Reshaping a minibinder against a Gemmata peptidase A2 domain-containing protein

The starting design is a three-helix, 68-residue minibinder that rests its first two helices against a peptidase A2 domain-containing protein from Gemmata.

Target sequence: MPYVSGALTDGWAIVDVRVAVSDRRRVLLERNGFPVPAPVFVRALLDTGASISGFAPRVFRALDLAPVSTLEVVTPSTPAHAPHASDIYDVSLALVANGSAHPLADMRVMAADCWHADEGLEALLGVDVLSRCFFQLLGPERQFVCAF

Starting design: DDDDDEERRRRRRAAFKIMLDIFDASDFSIEEILGYMRRVGAAFEAGDLRGAAAVLLAMFSEFRRRRR

Predicted starting complex, target first:
Amino acid sequence: MPYVSGALTDGWAIVDVRVAVSDRRRVLLERNGFPVPAPVFVRALLDTGASISGFAPRVFRALDLAPVSTLEVVTPSTPAHAPHASDIYDVSLALVANGSAHPLADMRVMAADCWHADEGLEALLGVDVLSRCFFQLLGPERQFVCAF
Amino acid sequence: DDDDDEERRRRRRAAFKIMLDIFDASDFSIEEILGYMRRVGAAFEAGDLRGAAAVLLAMFSEFRRRRR
């Protein structure tokens, strides 16, 4: 069973993720003789408080993907005209351990502005991913383990 | 002409990109989308741009029908 473990970085559990076109899209690209875009590797925050994982928009542009739907988020500042629409994309996710990518699934994830890009974080993995993992936060040791 | 061949390949690639994007958002099976792709490809081979557009519209119409 692959796993990643480490010290919390400023209180955060951070892992490397590989994002690729979905397996369904890859099959169609290959069958029609088109190149498959290279996977994108990003650093991601593990966040048990998020229901849906999110990635910086550049990831989807690098994969040449269009959104499959939108998810509207209403902010407290304005009602329906101001909802922050988050585009949803279908991708293949893998977690990286010891330099090897370990596929999880094709998943629907959202485009999100990554507030921690200056710290090298371009993704947030929510319960949609973490429910497929054995995730353990070792608070007194300031460590984490994520097995997948 | 060589320019015409390159433009046809570009248009075919653009059409297939649209079809892939619709497929990602749809409940089409792989066999269904490959069927549409064959029809579009045949239309491009025949130089039938209106026929290619008609297949794309049929696919989009069916996509909308299945959505609700």

On binder helix 1, F16, L20 and F23 cover a target helix bearing L28 and L29, joined from helix 2 by I33 and L34. The binder's D21 and D24 form salt bridges with target R25, and its K17 pairs with target D64. Residues below belong to the binder unless marked as the target's. All structures and binding outcomes here are computed predictions, not measurements.

When it comes to the first design, A25G with I30D, predicted binding gets worse. Glycine gives up most of the contact with target V68, and aspartate puts a charge where isoleucine grazed target V27 and L28. F23 and L34 also come off target L28, suggesting poorer nonpolar coverage. The starting design remains the baseline.

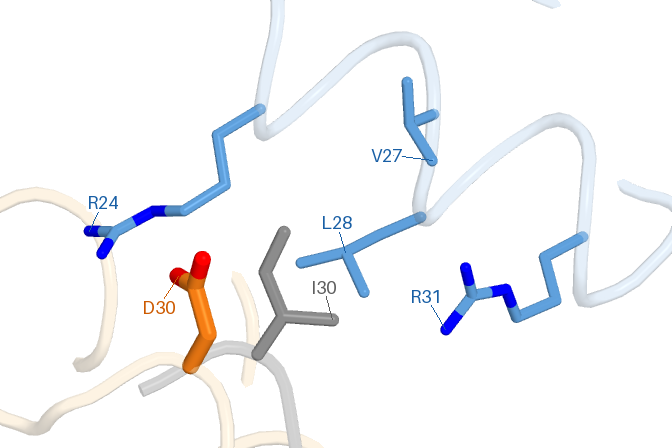
I30D near target R24, V27, L28 and R31, with the old side chain gray, the new one orange and target residues blue. Each close-up shows one of several predicted models, with close polar atoms joined by dashes; some don't hold up in repeat predictions, and the text doesn't count them.

In this model, R12W with M37I appears to leave the binder better at binding the target. Tryptophan lies against target F34, which arginine only brushed, and F16 extends its contact to target L29. I37 just grazes target L28 and N32. Aromatic packing may help, though either substitution could be responsible. Both enter the baseline.

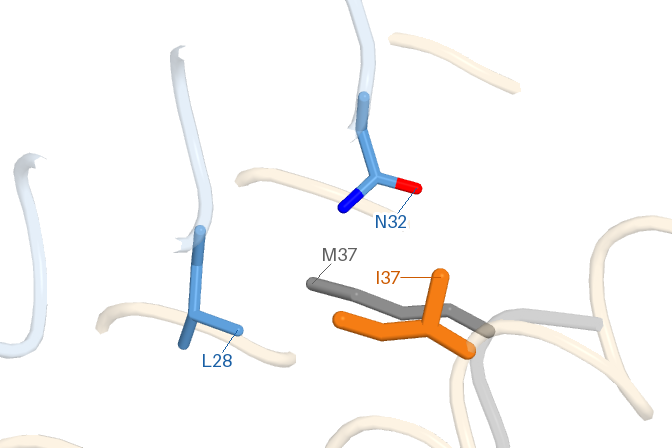
M37I beside target L28 and N32.

As a result of D21R, F23N and R67L, much predicted affinity is lost. Position 21 gives up its salt bridge and brings a positive charge near target R25, a plausible cost. N23 still touches target L28 and hydrogen bonds to target R24, while position 67, on helix 3, loses a faint contact with target V68. The baseline stands.

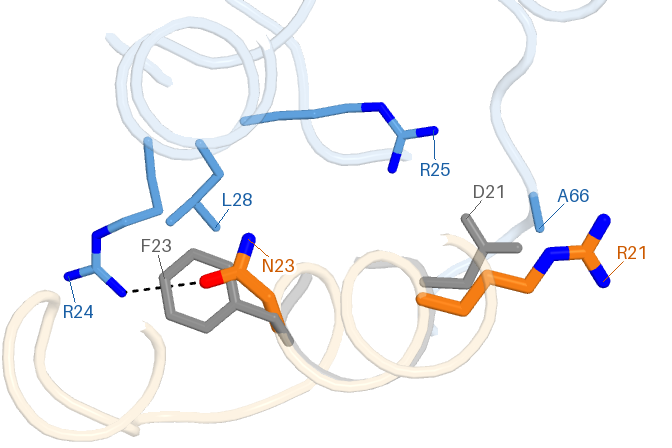
F23N and D21R with target R24, R25, L28 and A66.

The next change is F16Y, L20G and I30L, and the modelled hold is far looser. Y16 adds a hydrogen bond to the backbone of target L28, and L30 settles against target V27 and L28. Glycine, however, removes the side chain that covered target R25, L28 and L29 and may destabilize helix 1, perhaps outweighing those gains. None is kept.

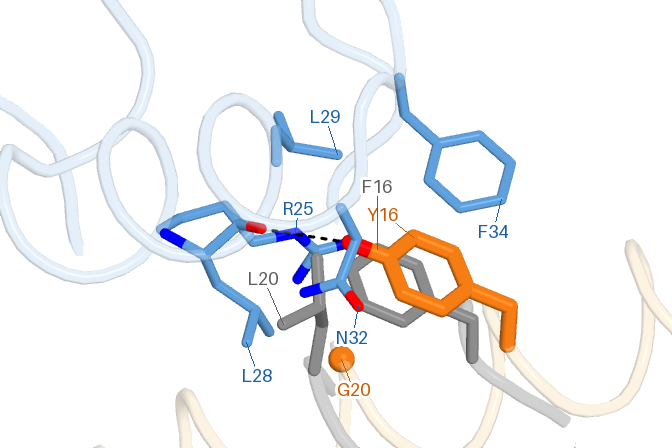
F16Y and L20G with target R25, L28, L29, N32 and F34.

Now, when it comes to L20I with D24N, predicted binding gets much worse. Isoleucine touches the same residues as leucine, although its branching is less suited to a helix. N24 exchanges the salt bridge for hydrogen bonds to target S22, R25 and D90, which may not repay the lost charge pairing. The baseline is unchanged.

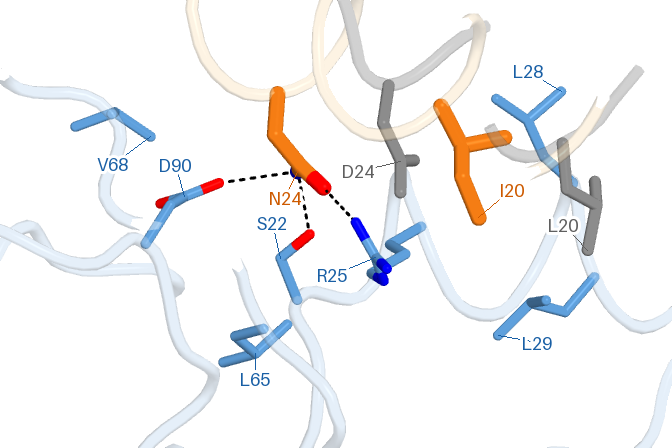
D24N and L20I with target S22, R25, L28, L29 and D90.

In this model, D24I with A25I appears to leave the binder far worse at binding. No reliable placement emerges, so the new contacts are unknown. The pair removes an acidic partner of target R25 and adds bulk where alanine met target V68; either could upset the fit. Both are discarded.

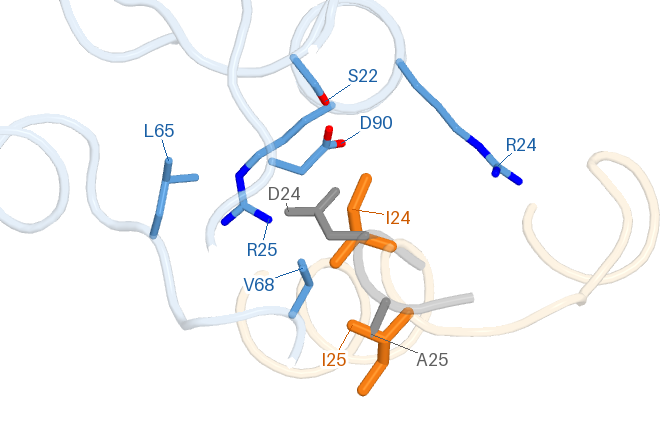
D24I and A25I near target R25, V68 and D90.

As a result of L20M, D21N and F23L, predicted affinity is lost. M20 keeps target L28 but lets go of target R25 and L29, and N21 cannot maintain the salt bridge. L23 adds contact with target R25, apparently too little to compensate, while W12 leaves target F34. The baseline stays.

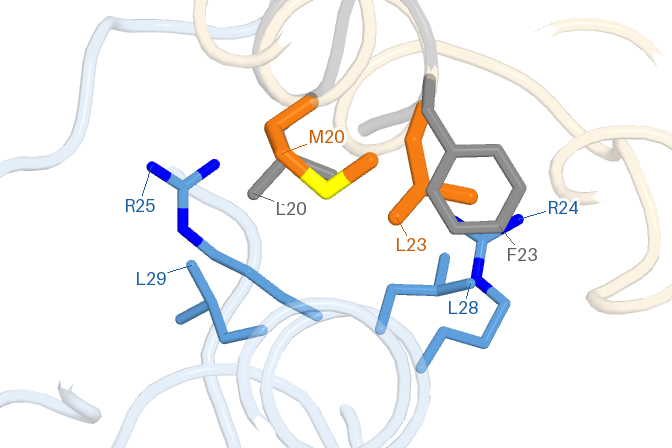
F23L and L20M with target R24, R25, L28 and L29.

Changing to F23V and D24W makes the expected hold far looser, and the binder's position becomes uncertain. Valine shortens a side chain that lay against target R24 and L28. Tryptophan replaces a small salt-bridging acid with a large ring, probably a poor match for target R25. Neither is carried forward.

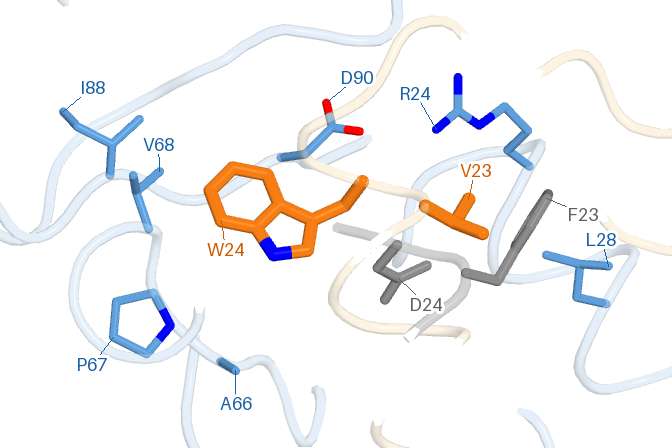
D24W and F23V near target R24, L28, V68 and D90.

When it comes to S26K with R67I, predicted binding gets much worse. In the loop after helix 1, serine's glancing contact with target R24 gives way to a salt bridge from lysine to target D90. Position 67 loses only its light touch on target V68. These contacts do not explain the decline, and the baseline is retained.

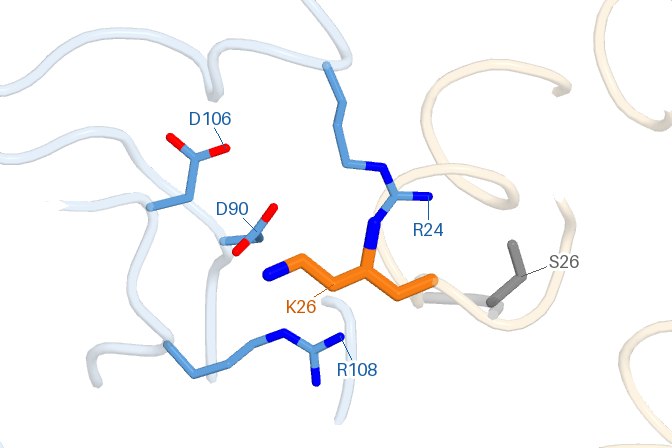
S26K with target R24, D90, D106 and R108.

In this model, L20R with I33E appears to leave the binder far worse at binding, without a dependable bound arrangement. Both original side chains lay against target L28, and burying charges there would probably be costly because they must shed water. The design is set aside.

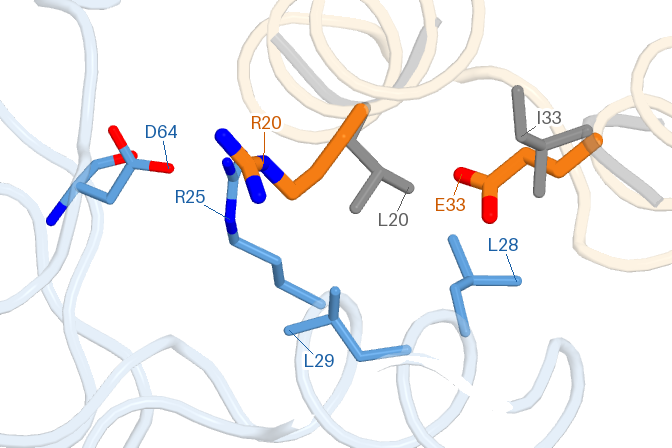
L20R and I33E laid onto the baseline's pose, with target R25, L28, L29 and D64.

As a result of F16L and I37M, computed affinity falls. L16 retains target N32 and F34 but no longer reaches target L29, while the restored methionine rests on target L28. The larger ring may span this patch better, though the reversion could also matter. F16 and I37 remain.

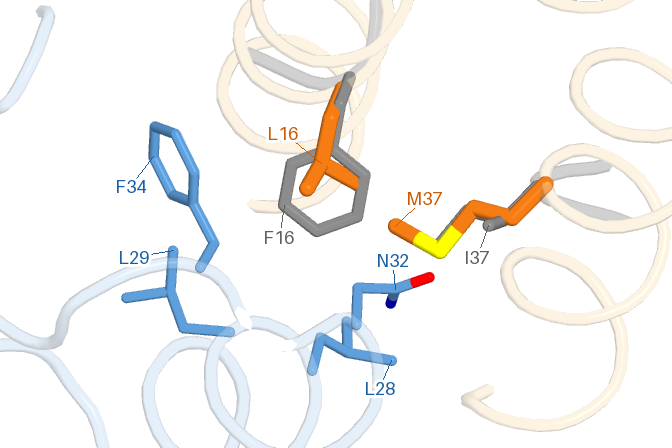
F16L and I37M with target L28, L29, N32 and F34.

The change is now F23H, A25M and G35S, and the predicted hold is about the same. Histidine preserves the ring's contacts with target R24 and L28 and adds a hydrogen bond to the former. M25 meets target V68 as alanine did, and position 35 makes no lasting contact either way. The baseline is kept.

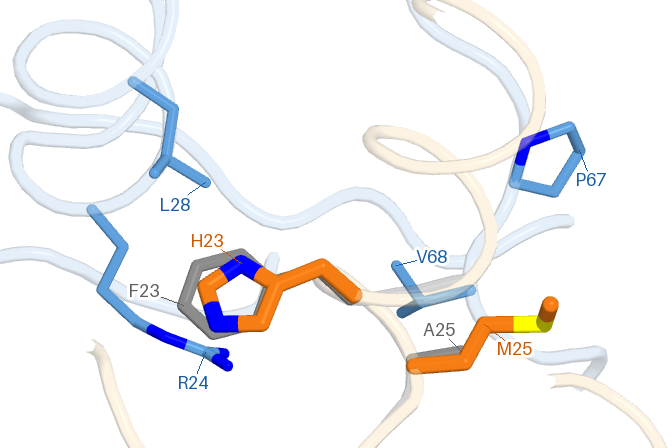
F23H and A25M with target R24, L28, P67 and V68.

Now, when it comes to L20K with F23L, predicted binding gets much worse, and the binder cannot be placed with confidence. Position 23 stays nonpolar, but lysine puts a positive charge where leucine met target R25, L28 and L29. Repulsion and lost packing are plausible causes. Neither substitution is adopted.

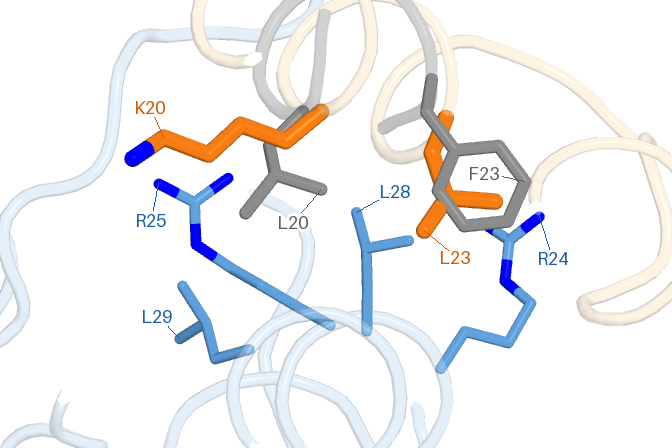
L20K and F23L near target R24, R25, L28 and L29.

In this model, R13K, I33M and G41R appear to leave the binder better at binding. K13 keeps the contact with target F34, and R41 brushes target N32, which glycine did not. Flexible M33 reaches target R24 as well as L28, and I37 now sits against that leucine too. Closer packing by helix 2 may explain the gain, but no substitution is isolated. All three join the baseline.

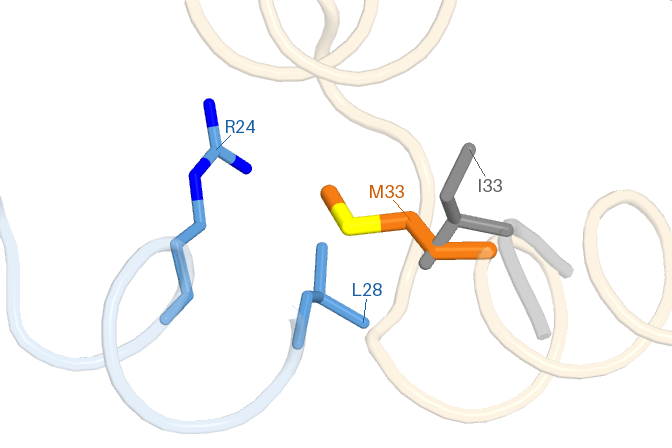
I33M beside target R24 and L28.

As a result of F23G, A25R and G51R, little predicted affinity is gained or lost. G23 keeps a backbone hydrogen bond with target R24, R25 takes over alanine's contact with target V68, and position 51 stays clear of the interface. Positions 23 and 37 both stop packing against target L28, suggesting that their neighbors cover it adequately or that other changes compensate. The baseline stands.

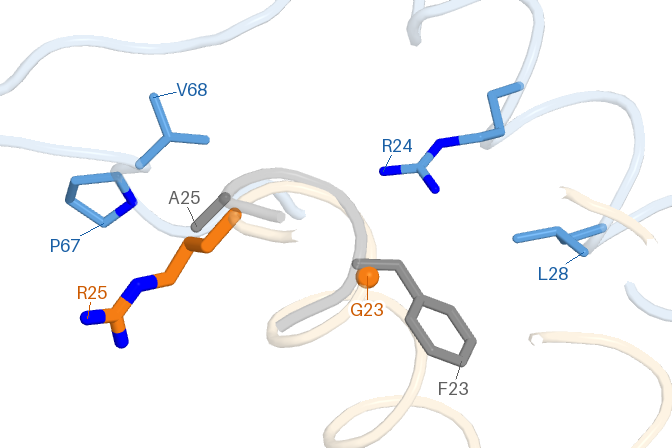
F23G and A25R with target R24, L28, P67 and V68.

Changing to L20E and F23R makes the modelled hold far looser, leaving no trustworthy complex to inspect. Glutamate might in principle pair with target R25, but both substitutions replace nonpolar partners of target L28 with charges, which probably suits that surface poorly. Neither is kept.

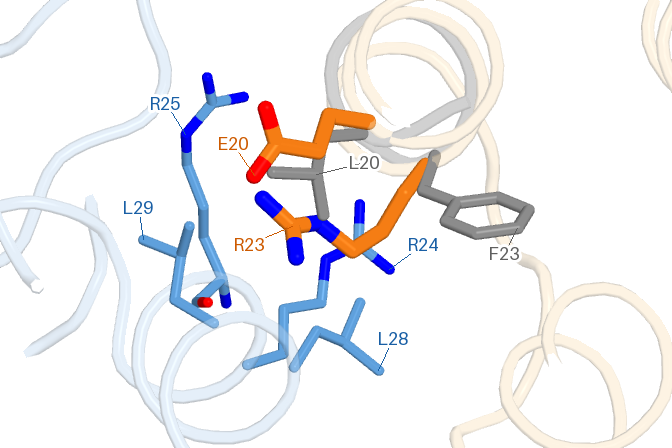
F23R and L20E laid onto the baseline's pose, with target R24, R25, L28 and L29.

The best design overall carries R12W, R13K, I33M, M37I and G41R. It is predicted to bind far better than the starting design, with a confidently modelled interface.

Final sequence: DDDDDEERRRRWKAAFKIMLDIFDASDFSIEEMLGYIRRVRAAFEAGDLRGAAAVLLAMFSEFRRRRR

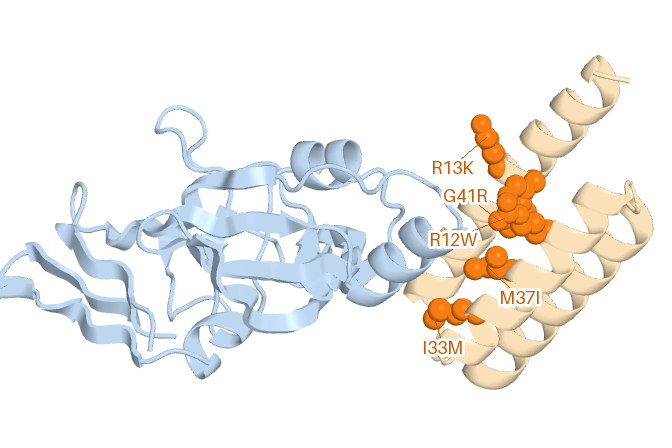
The final complex, with the target pale blue, the binder pale orange and side chains that differ from the start as orange spheres.

Against this target, the predictions favor nonpolar packing flanked by salt bridges. Leucine at binder position 20 covers target R25, L28 and L29, and every design replacing it fares worse. Aromatic W12 and F16, along with K13, meet target F34, while hydrophobic I30, M33, L34 and I37 surround target L28. Acids at 21 and 24 pair with target R25, and a positive charge at 17 pairs with target D64. Positions 23 and 25 accept quite different side chains in some combinations.

Because substitutions always come in groups, these preferences are inferences. The predictions argue against charge or glycine at 20, against removing either acid and, more tentatively, against replacing F16 or R67. They favor preserving the center of the interface while extending the packing around target L28 and F34.